The target is a bacterial FHA domain-containing protein.

Target sequence: MVKLVLSFQGVLVREYALDRPVLTIGRHQENDIVIDHMGVSGTHARVAVDGQSVILTDLRSTNGTYVNGHRVTEAELRPNDWISIGKHILTFKAGAR

Starting nanobody, numbered sequentially along the chain: QVQLQESGGGLVQAGGSLRLSCAASGNIDGIQIMGWYRQAPGKEREFVAGIFSAGNTIYADSVKGRFTISRDNAKNTVYLQMNSLKPEDTAVYYCAVLKFGDDDFEPPKMYWGQGTQVTVSS

A model of the two together, with the target as the first chain:
Amino acid sequence: MVKLVLSFQGVLVREYALDRPVLTIGRHQENDIVIDHMGVSGTHARVAVDGQSVILTDLRSTNGTYVNGHRVTEAELRPNDWISIGKHILTFKAGAR
Amino acid sequence: QVQLQESGGGLVQAGGSLRLSCAASGNIDGIQIMGWYRQAPGKEREFVAGIFSAGNTIYADSVKGRFTISRDNAKNTVYLQMNSLKPEDTAVYYCAVLKFGDDDFEPPKMYWGQGTQVTVSS
């Protein structure tokens, strides 16, 4: 099972199962993963599950999408990667349960 | 602008224990996560353990139950207690921190230590 674990200011907030082929991330309520913070674009990024691969794509966000402190346009996620969107962190978990 | 000083590596027999330390100094405001990565010869660097500023911990599956991460906030120091060590734990262990800037719009940055060798003999 693969999931994203959302945290803010060092506190775990919520978990999101990656249970469909594409999930969007952004400030707007229509996103699958909503981060309602002014540093986050309305539709900021997406995560696509393609078999064994999980691909993060930045959707031309204003402030960027970061994996382990490095700005990305597109990245294949590895277990325990830290995804930064604004000042929120999504931790990619795979393999466990 | 963040300096990381690792210590505690060495040679140990399988089944043994080591404790790694990493002290952060410099501009340490905004550090959200401190943790450890490792890199074995011929392999990519991999996550081992992390601790959030609020105390929550995360472990790689391969080390759960054997390794314990802890943090001394007063010293800005993270520790990795490694018990029941196996030859496959042999690697260079890197301290890492993820720091946000003061402004909501500043990019996050990951800082790395220089690494400390851990060698587990069979």

All structures and binding outcomes here are computed predictions, not measurements.

What happens when the binder takes L98N and M110K together? In CDR3, L98 packs against target W82 and I89, while M110 only grazes target N68, G69 and W82.

Result: The predicted effect is strongly negative, and the starting design remains the baseline. No reliable pose emerges. Both substitutions put polar groups near a hydrophobic patch, a plausible cost, but their effects cannot be separated.

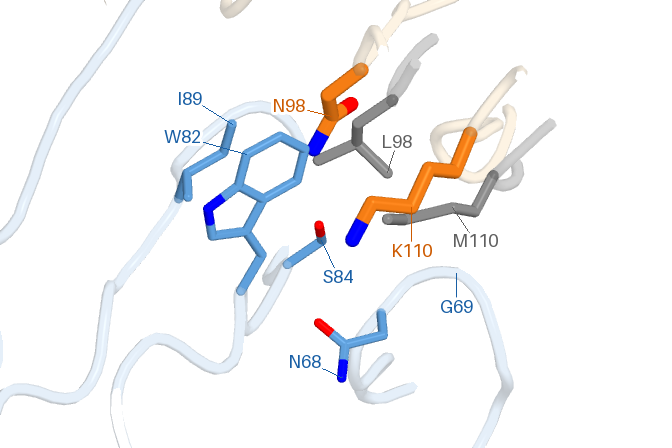
Binder L98N and M110K near target N68, W82 and I89, with old side chains in gray, new ones in orange and target residues in blue. Throughout, dashed lines are the polar contacts of just the one model drawn; the text goes by what most predictions agree on, which may be fewer bonds.

How does Q32N fare? Binder Q32, in CDR1, hydrogen-bonds to the backbone of target G10.

Result: The modelled interaction gets weaker, and the baseline stays. The variant has no dependable pose. Asparagine keeps the amide but is one carbon shorter, so it may not reach the target backbone.

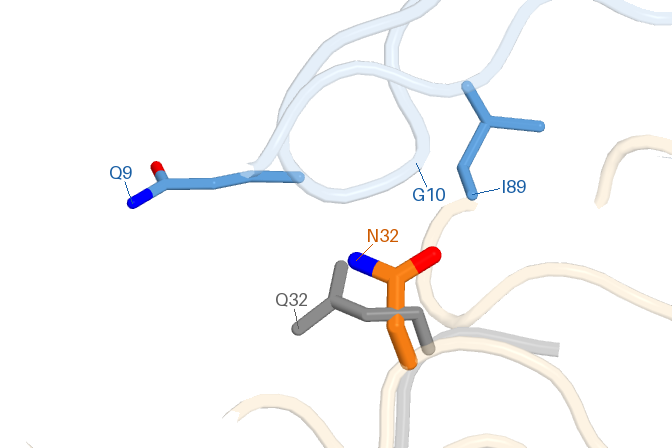
Binder Q32N with target Q9, G10 and I89.

What do S53Y and M110N do as a pair? Binder S53, in CDR2, lightly touches target Q9 and G10, and M110 sits at the edge of target N68, G69 and W82.

Result: This variant underperforms in silico and is set aside. Its placement is uncertain. Tyrosine might crowd the target loop, or asparagine might be a poor replacement for methionine beside the tryptophan.

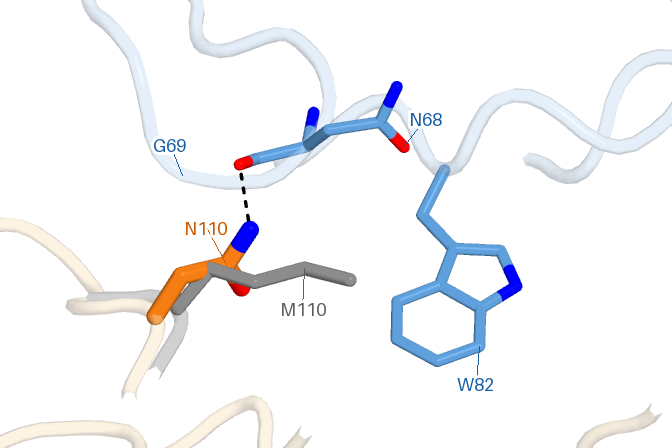
Binder M110N with target N68, G69 and W82.

What follows from F100V? The ring of binder F100, in CDR3, lies against target S84, K87 and I89.

Result: Predicted affinity rises sharply, and this variant becomes the baseline. V100 keeps the contacts with target K87 and I89 but leaves S84. Binder Q32 now packs on target Q9 and I89, and binder A54 gains a backbone-to-backbone hydrogen bond with target G10. Binder F52 and A54 stop packing on G10, and binder G101 loses its backbone bond to target K87. The smaller side chain may let the loops settle into a better fit.

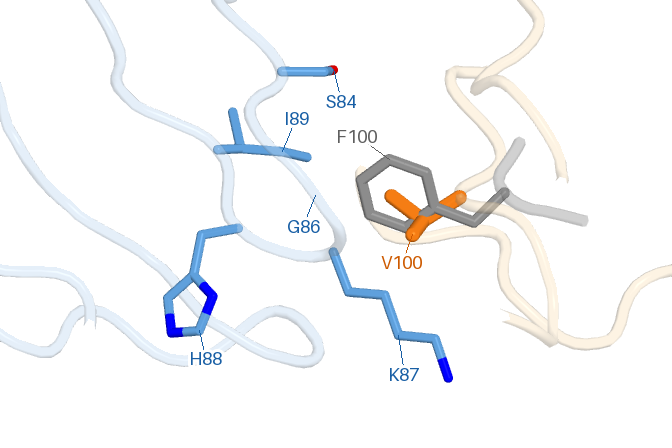
Binder F100V with target S84, K87 and I89.

What is the effect of I33L with S53Y? Binder I33, in CDR1, rests on target W82 and I89, and S53 makes only slight contact with target Q9 and G10.

Result: The pair is predicted to be highly deleterious, so the baseline holds. No trustworthy pose is found. Leucine branches farther from the backbone than isoleucine and may fit the patch poorly, although S53Y, now present in two weaker variants, could also be responsible.

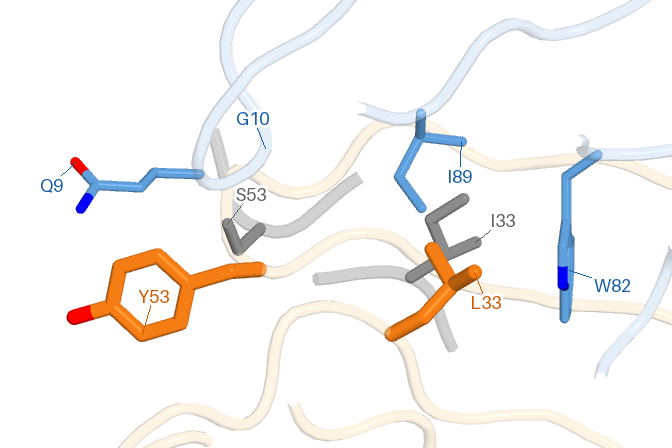
Binder I33L and S53Y with target Q9, G10, W82 and I89.

How does M110L behave alone? In the current baseline, binder M110 packs against target N68 and W82.

Result: Predicted affinity falls, and methionine is kept. L110 touches the same target residues, so the contacts do not explain the drop. A flexible, unbranched chain may simply fit this spot better.

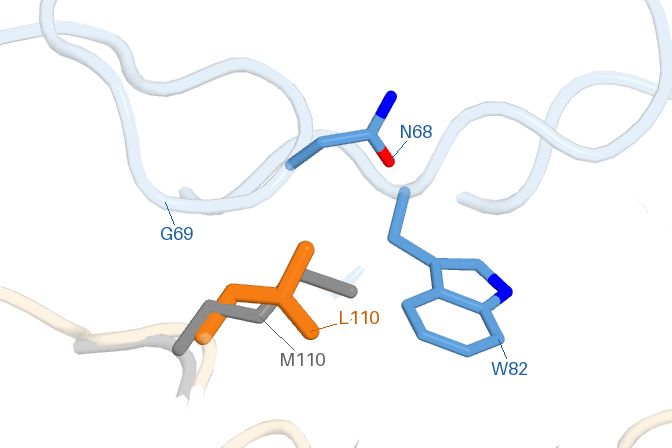
Binder M110L with target N68, G69 and W82.

What comes of combining F52K and G101E? Binder F52, in CDR2, lies on target S7 and L12, while G101, in CDR3, just brushes target K87.

Result: The modelled interaction gets much weaker, and neither substitution is kept. The variant cannot be placed with confidence. Lysine gives up a flat packing surface and glutamate restricts a flexible loop position, either of which could outweigh any attraction between E101 and target K87.

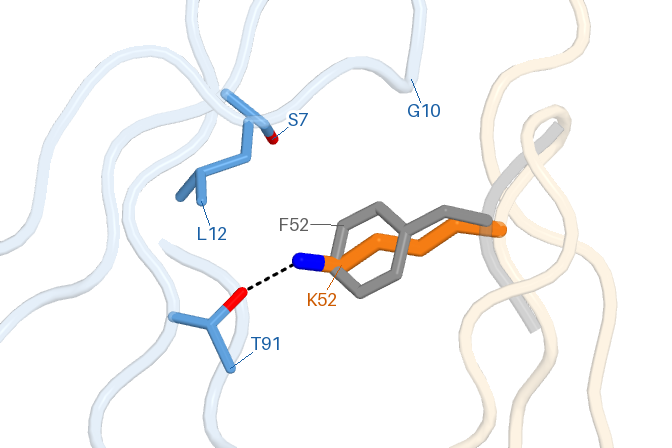
Binder F52K with target S7, G10 and L12.

How do A54G and L98D perform together? Binder A54, in CDR2, shares a backbone hydrogen bond with target G10 and packs on V11, while binder L98 covers target W82 and I89.

Result: The variant falls far short of the baseline in silico and is dropped. It yields no credible pose. Burying an aspartate against hydrophobic side chains is a likely penalty, but this pair does not reveal what A54G does alone.

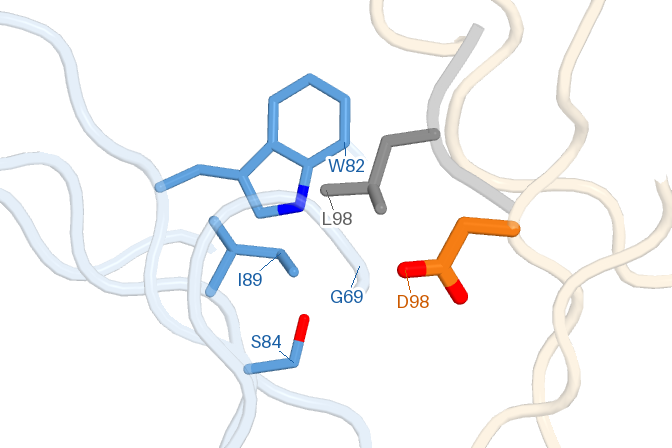
Binder L98D with target W82, S84 and I89.

What does A54I do? The methyl group of binder A54 meets target V11, next to the backbone bond with target G10.

Result: The predicted effect is large and negative, leaving the baseline unchanged. No reliable pose supports a closer reading. A bulky, branched side chain probably has too little room where the two backbones approach each other.

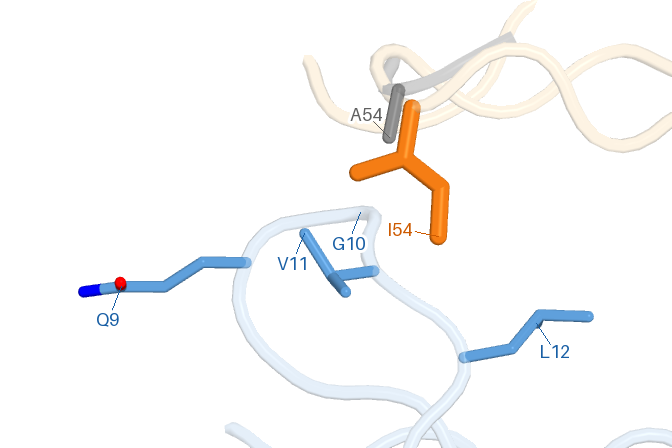
Binder A54I, laid onto the earlier design's pose, with target G10, V11 and L12.

What happens with I58E and D104Y? Binder I58, in CDR2, only skims target N80, W82, T91 and K93. Binder D104, in CDR3, packs on target G39 and has a backbone hydrogen bond with target N63.

Result: The pair is predicted to be beneficial, and both substitutions enter the baseline. E58 still makes only light contact with the same residues. Y104 packs against target M38, G39 and K87, without the bond to N63. The ring may help by covering more surface, and glutamate may suit the nearby target K93, but neither can be credited alone.

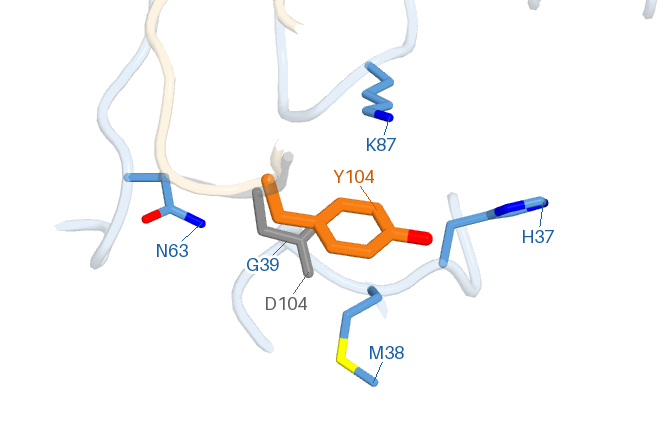
Binder D104Y with target M38, G39, N63 and K87.

How does the binder respond to L98R and F105S? Its L98 sits on target W82 and I89, and F105, also in CDR3, has marginal contact with target N63.

Result: Predicted affinity drops steeply, and the baseline is retained. The pose is unresolved. A charged group at 98 again seems ill suited to the hydrophobic patch, though losing the F105 ring could also unsettle CDR3.

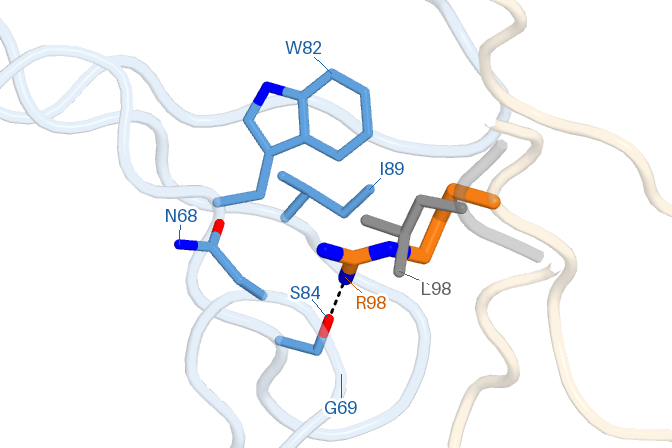
Binder L98R with target W82, S84 and I89.

What is the outcome of I33F? Binder I33 packs against both W82 and I89 of the target.

Result: The substitution is predicted to be severely deleterious and is not adopted. No convincing pose is obtained. Phenylalanine is hydrophobic too, so its size and shape are the likelier problem.

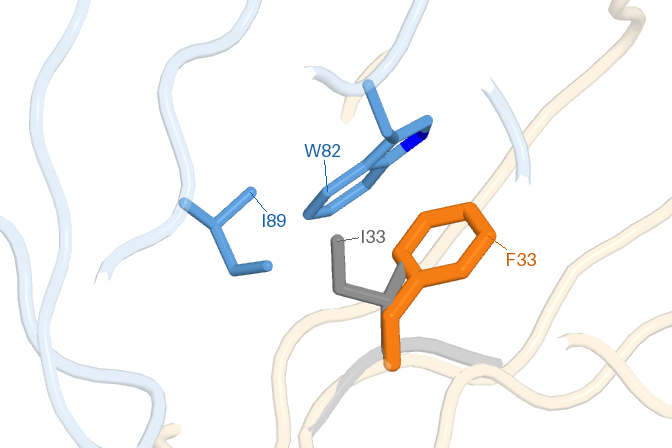
Binder I33F with target W82 and I89.

What do L98H and P108V do together? Binder L98 contacts target W82 and I89, and P108, in CDR3, lies against target Y66 and S84.

Result: The modelled interaction weakens greatly, so the baseline stands. H98 still touches W82 and I89, but V108 shifts to target K87 and I89 and forms a backbone bond with target G86. Target K87 exchanges its hydrogen bond to the backbone of binder D102 for bonds to G101 and D103. Binder E44 gains a salt bridge to target R78, while binder N56 leaves target L12 and binder Y104 leaves target G39. The new bonds may not repay a rearranged loop or a more polar residue at 98.

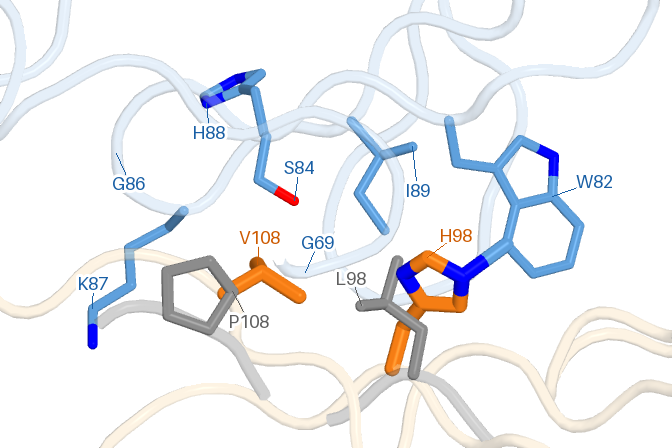
Binder P108V and L98H with target W82, S84, G86, K87 and I89.

How does I33V fare alongside A54G? Binder I33 touches target W82 and I89, while A54 packs on target V11 and bonds to the G10 backbone.

Result: This variant outperforms the baseline in silico and replaces it. V33 packs only on W82, and G54 keeps the backbone bond while giving up V11. Binder Q32 gains hydrogen bonds to the backbone of target Q9 and G10, and binder E44 forms a salt bridge with target R78. Binder F52 and N56 lose contact with target L12. Smaller side chains may allow a closer approach, though the credit cannot be divided. The outcome also points to L98D as the likelier culprit in the earlier A54G pair.

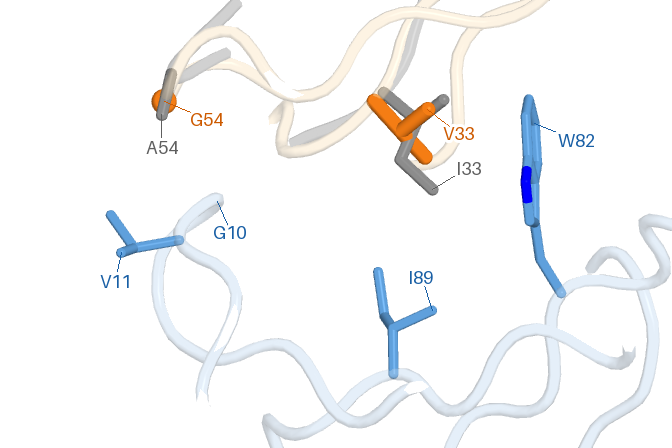
Binder I33V and A54G with target G10, V11, W82 and I89.

What effect does D103E have? Binder D103, in CDR3, makes only glancing contact with target K87.

Result: The substitution is predicted to be neutral, and the baseline keeps aspartate. E103 is just as peripheral, so a longer side chain with the same charge probably changes little.

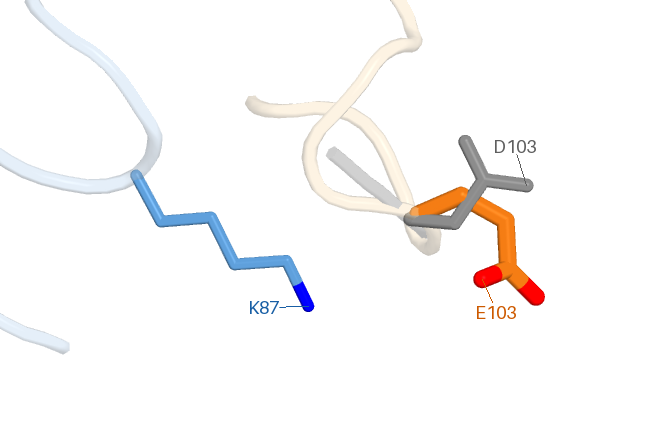
Binder D103E with target K87.

What follows from F52L with P107F? Binder F52 now packs on target S7, G10 and I89, and P107, in CDR3, rests on target Y66.

Result: The predicted effect is negative, and the pair is discarded. L52 touches target G10 and W82, while F107 stays on Y66. Binder E58 trades its hydrogen bonds to target W82 and T91, and its packing on T91, for packing and a salt bridge with target K93. Binder V100 regains contact with target I89. Losing either the ring at 52 or the rigidity of proline could account for the decline.

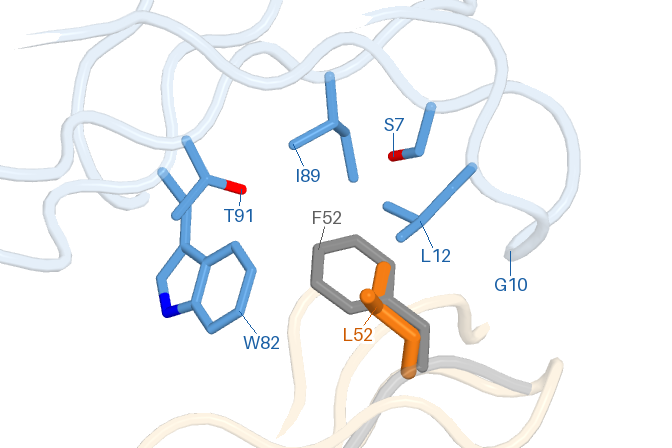
Binder F52L with target S7, G10, W82 and I89.

How do G50A and G101P perform? Binder G50, in CDR2, is scarcely in contact with target W82, and the same is true of binder G101 with target K87.

Result: Predicted affinity falls, and both glycines stay. A50 packs on W82, while P101 remains peripheral. Binder F47 loses W82, and binder Q32 loses its bonds to target Q9 and G10. In exchange, binder S53 bonds to the Q9 backbone, E58 pairs with target K93 and V100 touches target I89. The added methyl may displace neighbouring contacts, or proline may constrain CDR3 unfavorably.

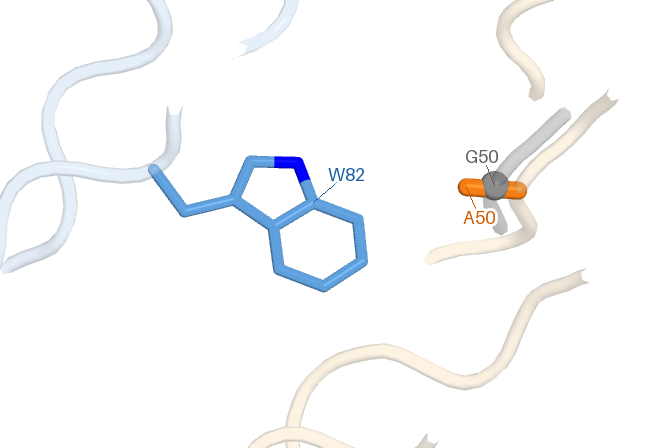
Binder G50A with target W82.

What does D102N change? Binder D102, in CDR3, hydrogen-bonds through its backbone to target K87.

Result: The modelled interaction is essentially unchanged, and the baseline remains. N102 keeps the bond, and binder V100 picks up packing on target I89. Because the bond uses the backbone, the side-chain charge probably matters little.

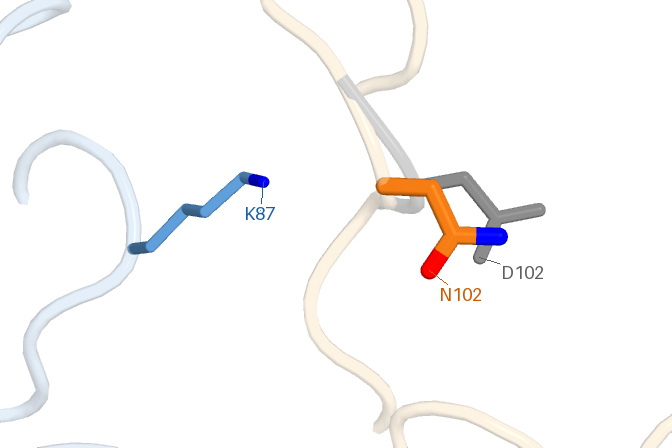
Binder D102N with target K87.

The best design overall carries I33V, A54G, I58E, F100V and D104Y. It far outperforms the starting nanobody in silico, and its interface is predicted with confidence.

Final sequence: QVQLQESGGGLVQAGGSLRLSCAASGNIDGIQVMGWYRQAPGKEREFVAGIFSGGNTEYADSVKGRFTISRDNAKNTVYLQMNSLKPEDTAVYYCAVLKVGDDYFEPPKMYWGQGTQVTVSS

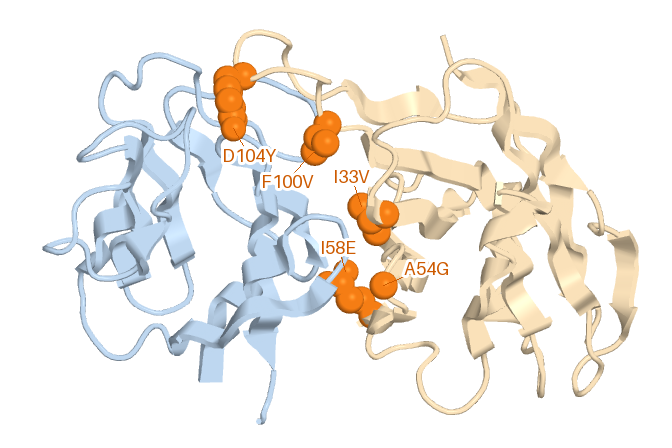
The whole final complex, with the target in pale blue, the binder in pale orange and the side chains that differ from the start as orange spheres.

The predictions favor a closely fitted, mostly hydrophobic cover over target W82 and I89. Binder V33, Y37, F47, L98 and M110 surround W82, while F52 and L98 reach I89. Leucine at 98 and methionine at 110 look worth keeping, as does the ring at 52, although 98 and 52 were only changed alongside other positions. Valine is strongly preferred to phenylalanine at 100.

At the target's Q9–G10 loop, the models favor backbone hydrogen bonds, supplied by a full-length glutamine at binder 32 and a small residue at 54. Around the rim, binder E58 bonds to target W82 and T91, binder E44 pairs with target R78, and binder Y104 covers target M38 and G39. Binder P107 and P108 rest on target Y66. Positions 102 and 103, near target K87, tolerate conservative substitutions without predicted gain.

The predictions argue against extra bulk at binder 33 and 54 and against shortening Q32. With less certainty, they also disfavor polar or charged residues at 98, tyrosine at 53, and replacing the CDR3 prolines or the glycines at 50 and 101.